The target is a DUF1806 family protein from Bacillales: MQPIDKVHVKEKLNQFLGQEVYLHLETTTGSYASLLGEKAMSVCAYIRNGKIKYHRGEITGNGPFRVGLKMQDGWVYAEGLTDYEVMEGEQLLLAGHDQEGQLGIALQLSNRPFQN

Our starting design is a minibinder of 78 residues: QTIEEIIEKYGPQVDLLEFLKDLAEKYEDDEELSSQANALIEAYIASGGFVALNFRDSGFSKKLAKYLDEFLDKLFNQ

Modelled complex:
């Protein structure tokens, strides 16, 4: 992975506009929740091959970055993003790390279903 | 303070978490909105900064959906 190039990521987000795309999202338990104390619950969010269609793909910030995918009736929102990669088959991977340097979120978009 | 003032206060340096906390406080008497804002706060904290919003859910507060949509529009129109 490489540090986010905001222009390149924006171009890749635009590539998916108006299409049904597959979303893979994986979060690890909370660096953020750990920051808020020992009472924070350990929760891992996981979405595999969720189908979305968005008409706006936005990235903002100067590191860490925020990404918003605006759909007709909702949003996908993620923050704390630091790194990206364009994978084979033109898949986009976005990743963010917690304050301890551990991977906190991975967000992927693909024209094709993700393989098991 | 009005919702417009809250949204304006939370311009490009805005934290979604702080926005949700302000909404839950301002609308504490609207149990649907405030409970859902608090649920999103918990999800945001647990995920480390991820929120997926489905405004088509018939149980989702229409006021909360409107305010979140306006906030995110402002956040990304900078």
């Amino acid at each position: 992975m490489q540090p986010i190039d905001k222009v390149h990521v924006k171009e890749k987000l635009n590539q998916f506009l108006g299409q049904e795309v597959y979303l893979h999202l994986e979060t690890t338990t909370g660096s953020y929740a750990s920051l808020l104390g020992e009472k924070a619950m350990s929760v891992c969010a996981y979405i595999r091959n969720g189908k979305i269609k968005y008409h706006r793909g936005e990235i903002t910030g100067n590191g860490p970055f925020r990404v918003g995918l605006k759909m007709q009736d909702g949003w996908v929102y993620a923050e704390g993003l630091t790194d990206y990669e364009v994978m084979e088959g033109e898949q986009l991977l976005l990743a963010g790390h917690d304050q301890e340097g551990q991977l906190g979120i991975a967000l992927q978009l693909s024209n094709r279903p993700f393989q098991n | 303070q009005t919702i417009e003032e809250i949204i304006e206060k939370y311009g490009p340096q805005v934290d979604l978490l702080e926005f949700l906390k302000d909404l839950a406080e301002k609308y504490e008497d609207d149990e649907e909105l405030s409970s859902q804002a608090n649920a999103l706060i918990e999800a945001y904290i647990a995920s480390g900064g991820f929120v997926a919003l489905n405004f088509r859910d018939s149980g989702f507060s229409k006021k909360l959906a409107k305010y979140l949509d306006e906030f995110l529009d402002k956040l990304f129109n900078q």

However plausible they look, the structures and binding effects here are computed predictions, not measurements.

## Mutant 1: positions 14 and 69

We begin by changing the binder's valine 14 to glycine and aspartate 69 to asparagine. The prediction: strongly affinity-enhancing.

Loop position 14 keeps its backbone hydrogen bond to target Arg66. In helix 4, Asn69 gives up the aspartate's salt bridge to target Lys70 and hydrogen bond to Trp75. The binder shifts, and its Phe50 settles against target Gly80, Gly96 and His97, while its Leu16 and Gly49 lose interactions. The new seating may explain the gain, though we cannot credit either edit alone. Both enter the parent sequence, our running best.

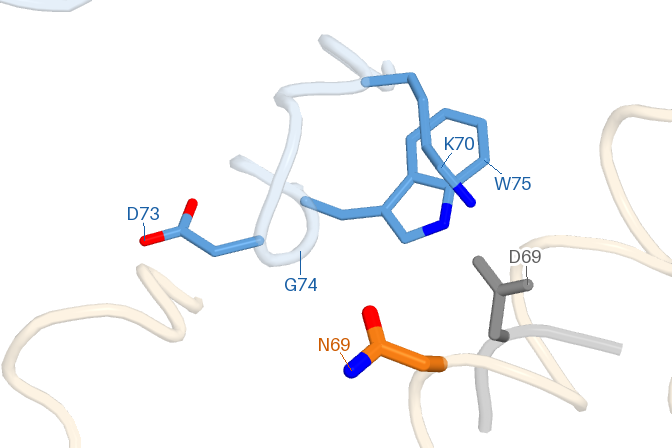
Aspartate 69 to asparagine, with the old side chain gray, the new one orange, and target Lys70, Asp73, Gly74 and Trp75 blue. Only one of the repeated predictions is pictured each time, with dashes for its possible hydrogen bonds; the text goes by what most predictions agree on, which may be fewer bonds.

## Mutant 2: positions 49 and 72

Changing glycine 49 to alanine and leucine 72 to valine weakens predicted binding.

Loop residue 49 still only grazes target Glu79 and Gly80, and residue 72, in helix 4, still rests on target Trp75 and Tyr77. These contacts don't explain the loss. We keep the parent sequence.

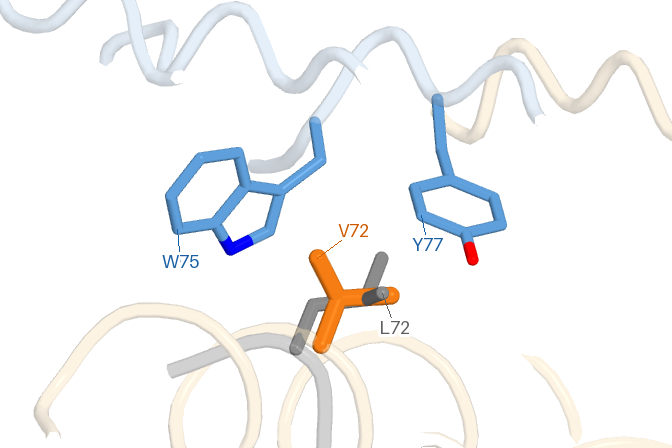
Leucine 72 to valine, beside target Trp75 and Tyr77.

## Mutant 3: positions 51 and 73

The outcome of valine 51 to methionine with aspartate 73 to alanine is a large loss of predicted binding.

In the parent sequence, Val51 in the strand lies against target Tyr77 and Glu79, while binder Asp73 forms a salt bridge with target Lys70 and a hydrogen bond to Trp75. Alanine can make neither bond, which may matter, but the mutant cannot be placed reliably on the target, and either edit could be responsible. We drop both.

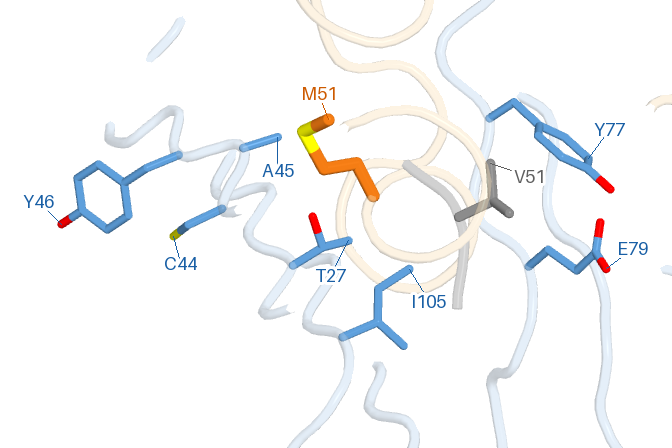
Valine 51 to methionine, laid onto the earlier pose near target Cys44, Tyr77 and Glu79.

## Mutant 4: position 14

For glycine 14 to tryptophan, the prediction reads: affinity-reducing.

The backbone bond to target Arg66 survives, and binder Asn54 gains a contact with target Val76, but the large ring finds no new partner. Perhaps this loop benefits from glycine's backbone freedom. Gly14 stays.

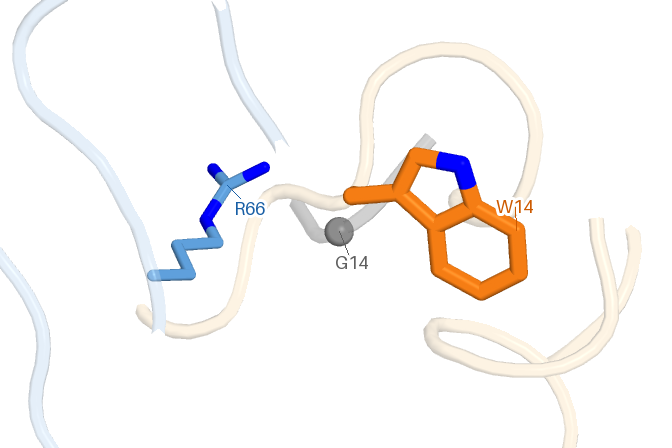
Glycine 14 to tryptophan, near target Arg66.

## Mutant 5: position 72

Changing leucine 72 to phenylalanine weakens modelled binding.

The ring meets target Trp75 and Tyr77, as leucine does, but the binder moves. It recovers some starting contacts, while its Phe50 leaves target Gly80, Gly96 and His97 for Leu25. Extra bulk may be undoing the seating we see in mutant 1. The parent sequence stands.

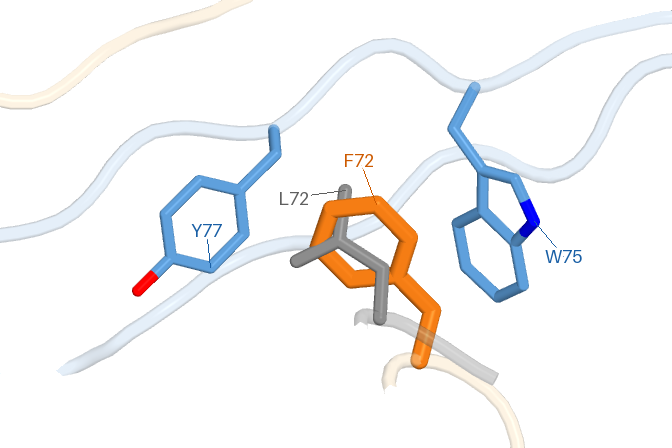
Leucine 72 to phenylalanine, beside target Trp75 and Tyr77.

## Mutant 6: position 52

The computed outcome of alanine 52 to arginine is a large loss of binding.

From the binder's strand, Ala52 touches target Leu25, and arginine reaches Thr27 and Ala45 as well. Why doesn't more contact help? Probably because a long, charged side chain sheds water to enter a largely nonpolar site, with no salt bridge in return. We keep alanine.

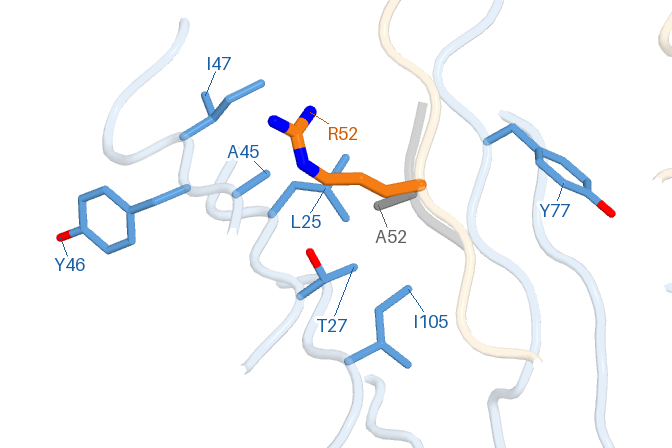
Alanine 52 to arginine, among target Leu25, Thr27, Ala45 and Ile105.

## Mutant 7: position 72

Now leucine 72 to alanine. The prediction: affinity-enhancing.

Ala72 keeps target Trp75 and lets go of Tyr77. Elsewhere, binder Ala52, Phe55 and Leu75 pick up target Ile105, Tyr77 and Thr60, respectively, though binder Leu53 and Asn54 lose some packing. Size alone cannot be the explanation, since valine fares worse, admittedly alongside another edit. Alanine is both small and comfortable in a helix, which may let its neighbours settle. This becomes the parent sequence.

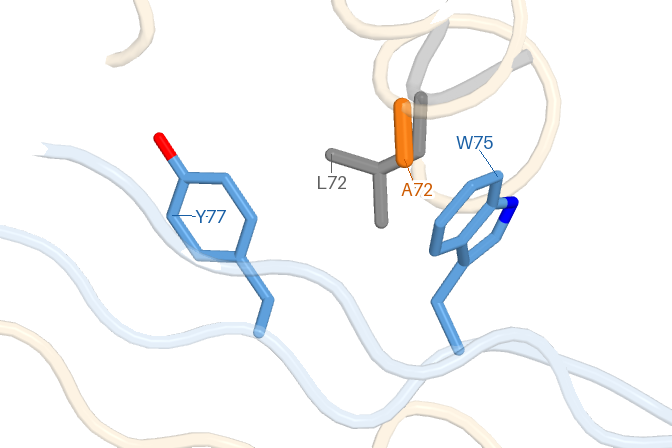
Leucine 72 to alanine, beside target Trp75 and Tyr77.

## Mutant 8: positions 51 and 77

Changing valine 51 to phenylalanine and asparagine 77 to aspartate improves predicted binding.

Phe51 keeps the backbone bond to target Glu79 and trades packing on Tyr77 for Val43, while binder Ala52 gains a backbone bond to target Cys44. At the end of helix 4, Asp77 turns a hydrogen bond with target Arg56 into a salt bridge. Either the larger nonpolar surface or the charge pairing could help, and we carry both edits forward.

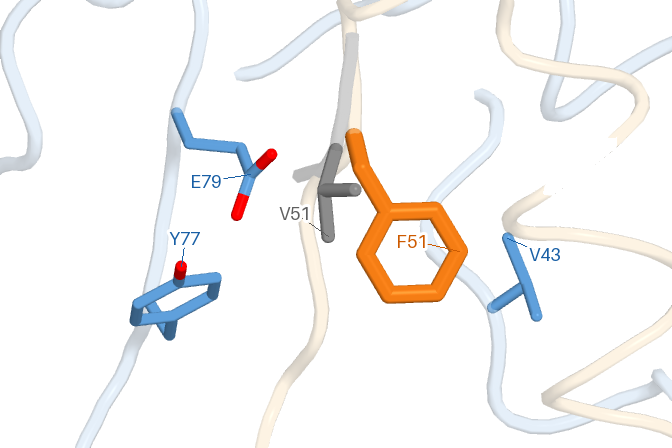
Valine 51 to phenylalanine, with target Val43, Tyr77 and Glu79.

## Mutant 9: positions 69 and 76

The outcome of asparagine 69 to arginine with phenylalanine 76 to asparagine is a steep fall in predicted binding.

In the parent sequence, Asn69 bonds to the backbone of target Trp75, and Phe76 covers a broad patch of target sheet, including Thr60, Gly68, Trp75 and Tyr77. A small polar amide would probably cover that poorly. With two edits and no trustworthy model of the complex, that remains an inference. Neither is kept.

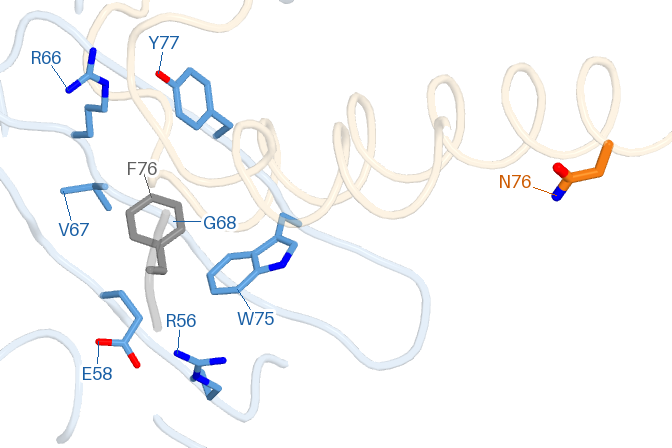
Phenylalanine 76 to asparagine, laid onto the earlier pose near target Gly68, Trp75 and Tyr77.

## Mutant 10: positions 14 and 53

Glycine 14 to alanine with leucine 53 to isoleucine is predicted to be affinity-reducing.

Both positions hold their backbone bonds, to target Arg66 and Tyr77 respectively. However, side chain 53 leaves target Ser42 and Val43 for Tyr77. The cost could come from releasing that target loop or from stiffening the binder at 14. We keep the parent sequence.

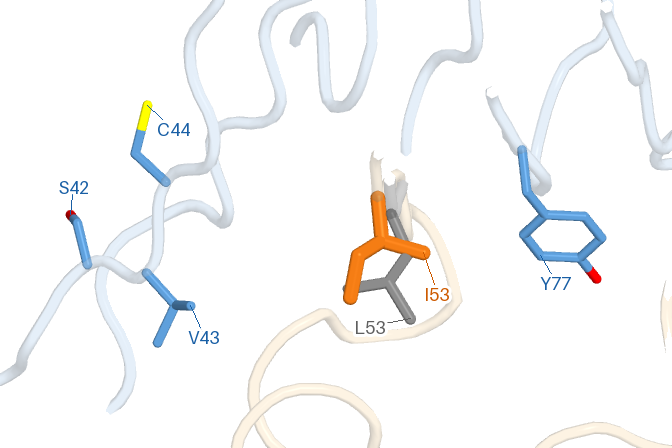
Leucine 53 to isoleucine, with target Ser42, Val43, Cys44 and Tyr77.

## Mutant 11: positions 43 and 56

Changing alanine 43 to leucine and arginine 56 to tryptophan has essentially no effect on predicted binding.

Position 43, in helix 3, only brushes target Val43 either way. In the binder's loop, Trp56 gives up the salt bridge to target Asp73 but spreads onto Trp75 and Val76. The binder's strand also loses contacts with target Val43 and Cys44. Gains and losses may cancel, and the parent sequence stands.

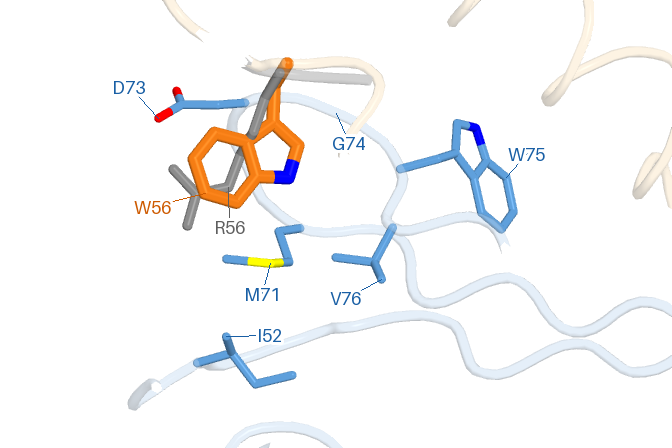
Arginine 56 to tryptophan, near target Met71, Asp73, Trp75 and Val76.

## Mutant 12: positions 51 and 55

The modelled outcome of phenylalanine 51 to lysine with phenylalanine 55 to isoleucine is a large loss of binding.

Their backbone bonds persist, but Lys51 loses target Val43, and Ile55 no longer lies against target Trp75 and Tyr77. Binder Ala52 also loses its bond to target Cys44. This suggests that backbone pairing needs side-chain packing around it, although we cannot separate the edits. Both phenylalanines stay.

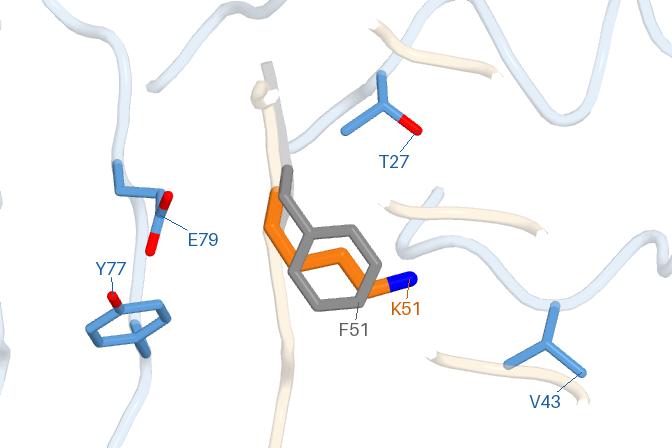
Phenylalanine 51 to lysine, near target Val43, Tyr77 and Glu79.

## Mutant 13: positions 54 and 56

Take asparagine 54 to methionine with arginine 56 to methionine. The prediction: strongly affinity-reducing.

Met54 packs against target Ile47 and Val76, where asparagine makes only glancing contacts. Met56 keeps target Met71 but loses Gly74 and the Asp73 salt bridge. Hydrogen bonds to the backbones of target Cys44 and Trp75 also disappear elsewhere. The added nonpolar contact may not repay these combined losses, and we take neither edit.

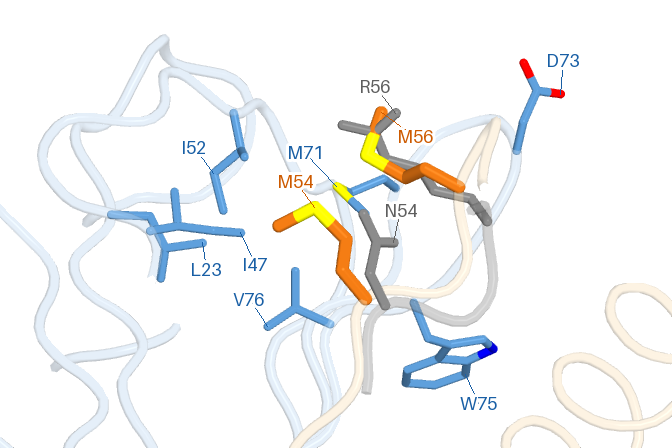
Asparagine 54 and arginine 56 to methionine, near target Ile47, Met71, Asp73 and Val76.

## Mutant 14: positions 14 and 75

Changing glycine 14 to glutamine and leucine 75 to glutamine greatly weakens predicted binding.

Gln14 loses the backbone bond to target Arg66. In helix 4, Gln75 gains a hydrogen bond to that arginine but gives up leucine's packing on target Thr60. The bond to target Cys44 goes too. The new polar contact seems a poor exchange, and both edits are dropped.

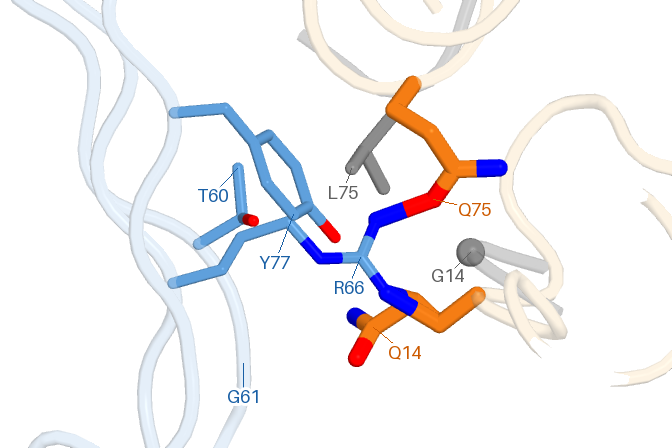
Leucine 75 and glycine 14 to glutamine, near target Thr60, Arg66 and Tyr77.

## Mutant 15: position 77

The outcome of aspartate 77 to arginine is no real change in predicted binding.

Reversing the charge removes the salt bridge to target Arg56, and Arg77 finds no lasting partner. Target Cys44 loses its bond to binder Ala52 but gains packing from binder Leu53. The bridge therefore looks dispensable, which hints, without proof, that Phe51 matters more in mutant 8. We retain Asp77.

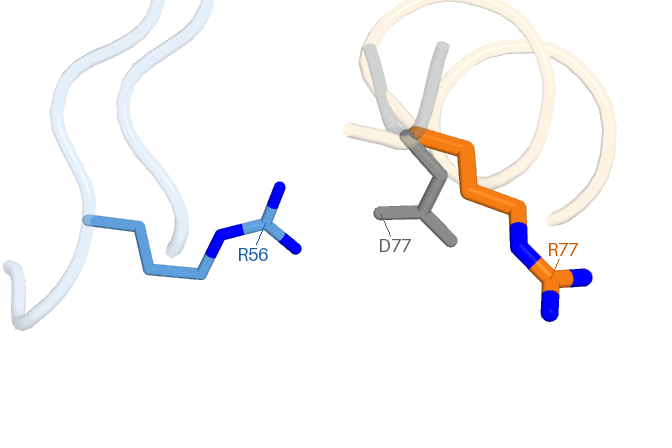
Aspartate 77 to arginine, near target Arg56.

## Mutant 16: positions 53 and 76

For leucine 53 to tyrosine with phenylalanine 76 to leucine, the prediction reads: strongly affinity-reducing.

No dependable pose emerges, so we reason from the parent sequence. Tyrosine might crowd target Ser42 and Val43, where Leu53 sits, and leucine might not replace the flat ring over target Gly68. Both mutants that alter Phe76 fare badly, but neither isolates it. The parent sequence stays.

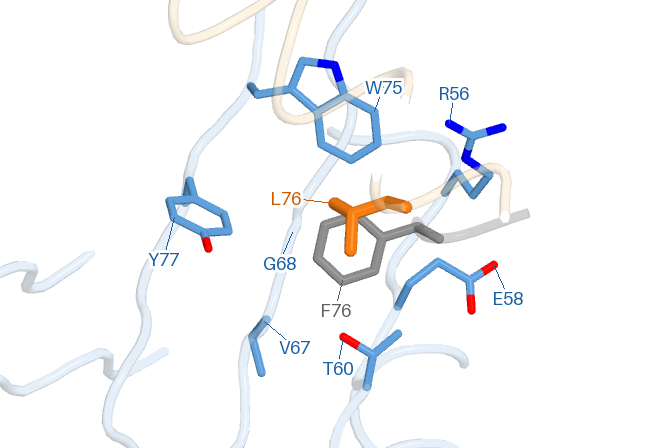
Phenylalanine 76 to leucine, laid onto the earlier pose near target Thr60, Gly68, Trp75 and Tyr77.

## Mutant 17: position 56

Changing arginine 56 to serine improves modelled binding.

The binder gives up its salt bridge to target Asp73, its packing on Met71 and its bond to Cys44. In return, serine hydrogen-bonds to the backbone of target Asp73 and Gly74. A short hydroxyl side chain may suit this turn, making bonds that arginine, tryptophan and methionine do not make here, with little flexibility to lose. Ser56 joins the parent sequence.

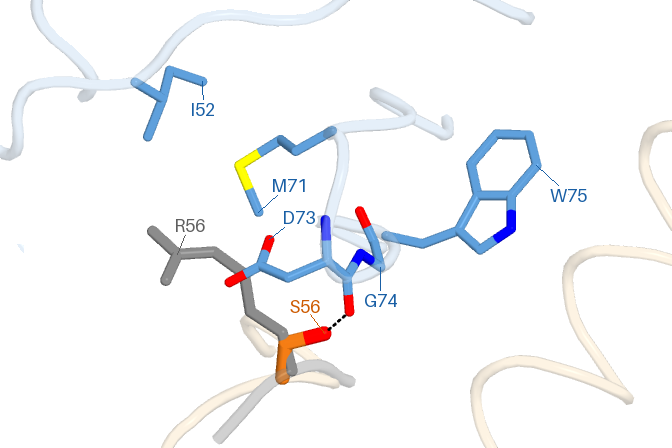
Arginine 56 to serine, near target Met71, Asp73 and Gly74.

## Mutant 18: position 51

The computed outcome of phenylalanine 51 to tyrosine is no real change in binding.

In the current parent sequence, Phe51 rests on target Tyr77 and pairs with the backbone of Glu79. Tyrosine does both and adds packing on Glu79, but its hydroxyl appears to bring no benefit. We keep phenylalanine.

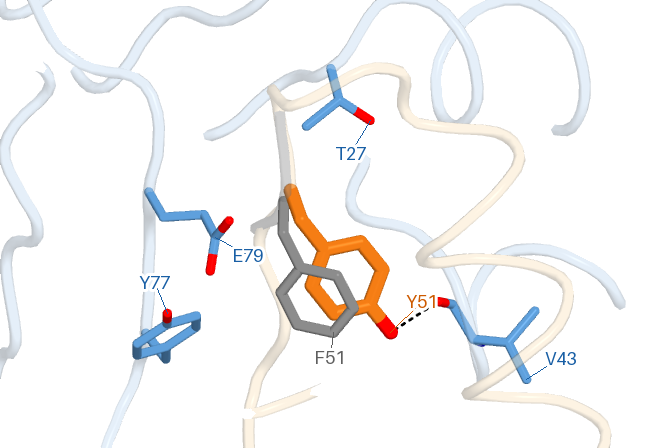
Phenylalanine 51 to tyrosine, near target Tyr77 and Glu79.

## What this target wants

The best design overall is mutant 17: QTIEEIIEKYGPQGDLLEFLKDLAEKYEDDEELSSQANALIEAYIASGGFFALNFSDSGFSKKLAKYLNEFADKLFDQ

It carries Gly14, Phe51, Ser56, Asn69, Ala72 and Asp77. Its interface is modelled with confidence, and its predicted binding is far better than the starting design's.

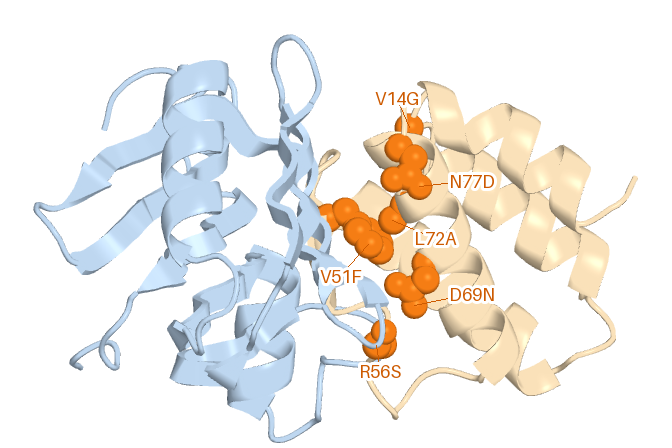
The final complex, with the target pale blue, the binder pale orange and side chains that differ from the start as orange spheres.

The predictions favor a binder whose residues 51, 53 and 55 pair with the backbone of target Glu79, Tyr77 and Trp75. Around that pairing, they favor nonpolar packing: binder Phe50 near target His97 and Ile105, either phenylalanine or tyrosine at 51, a small alanine at 52, and probably leucine at 53 and phenylalanine at 55. At 56, they prefer a short hydrogen-bonding side chain.

Along the binder's helix 4, the favored arrangement has alanine at 72, with Asn69 and Asp73 making polar contacts and Leu75 and Phe76 covering the target's sheet, though the evidence for those four comes from paired edits. Glycine is preferred at 14, while the charge at 77 seems to matter little.

The predictions argue against a long, charged residue at 52, bulky rings at 14 or 72 and, more tentatively, removing the rings at 55 and 76. At this site, they appear to reward close fit and backbone hydrogen bonds more than salt bridges from binder positions 56 and 77.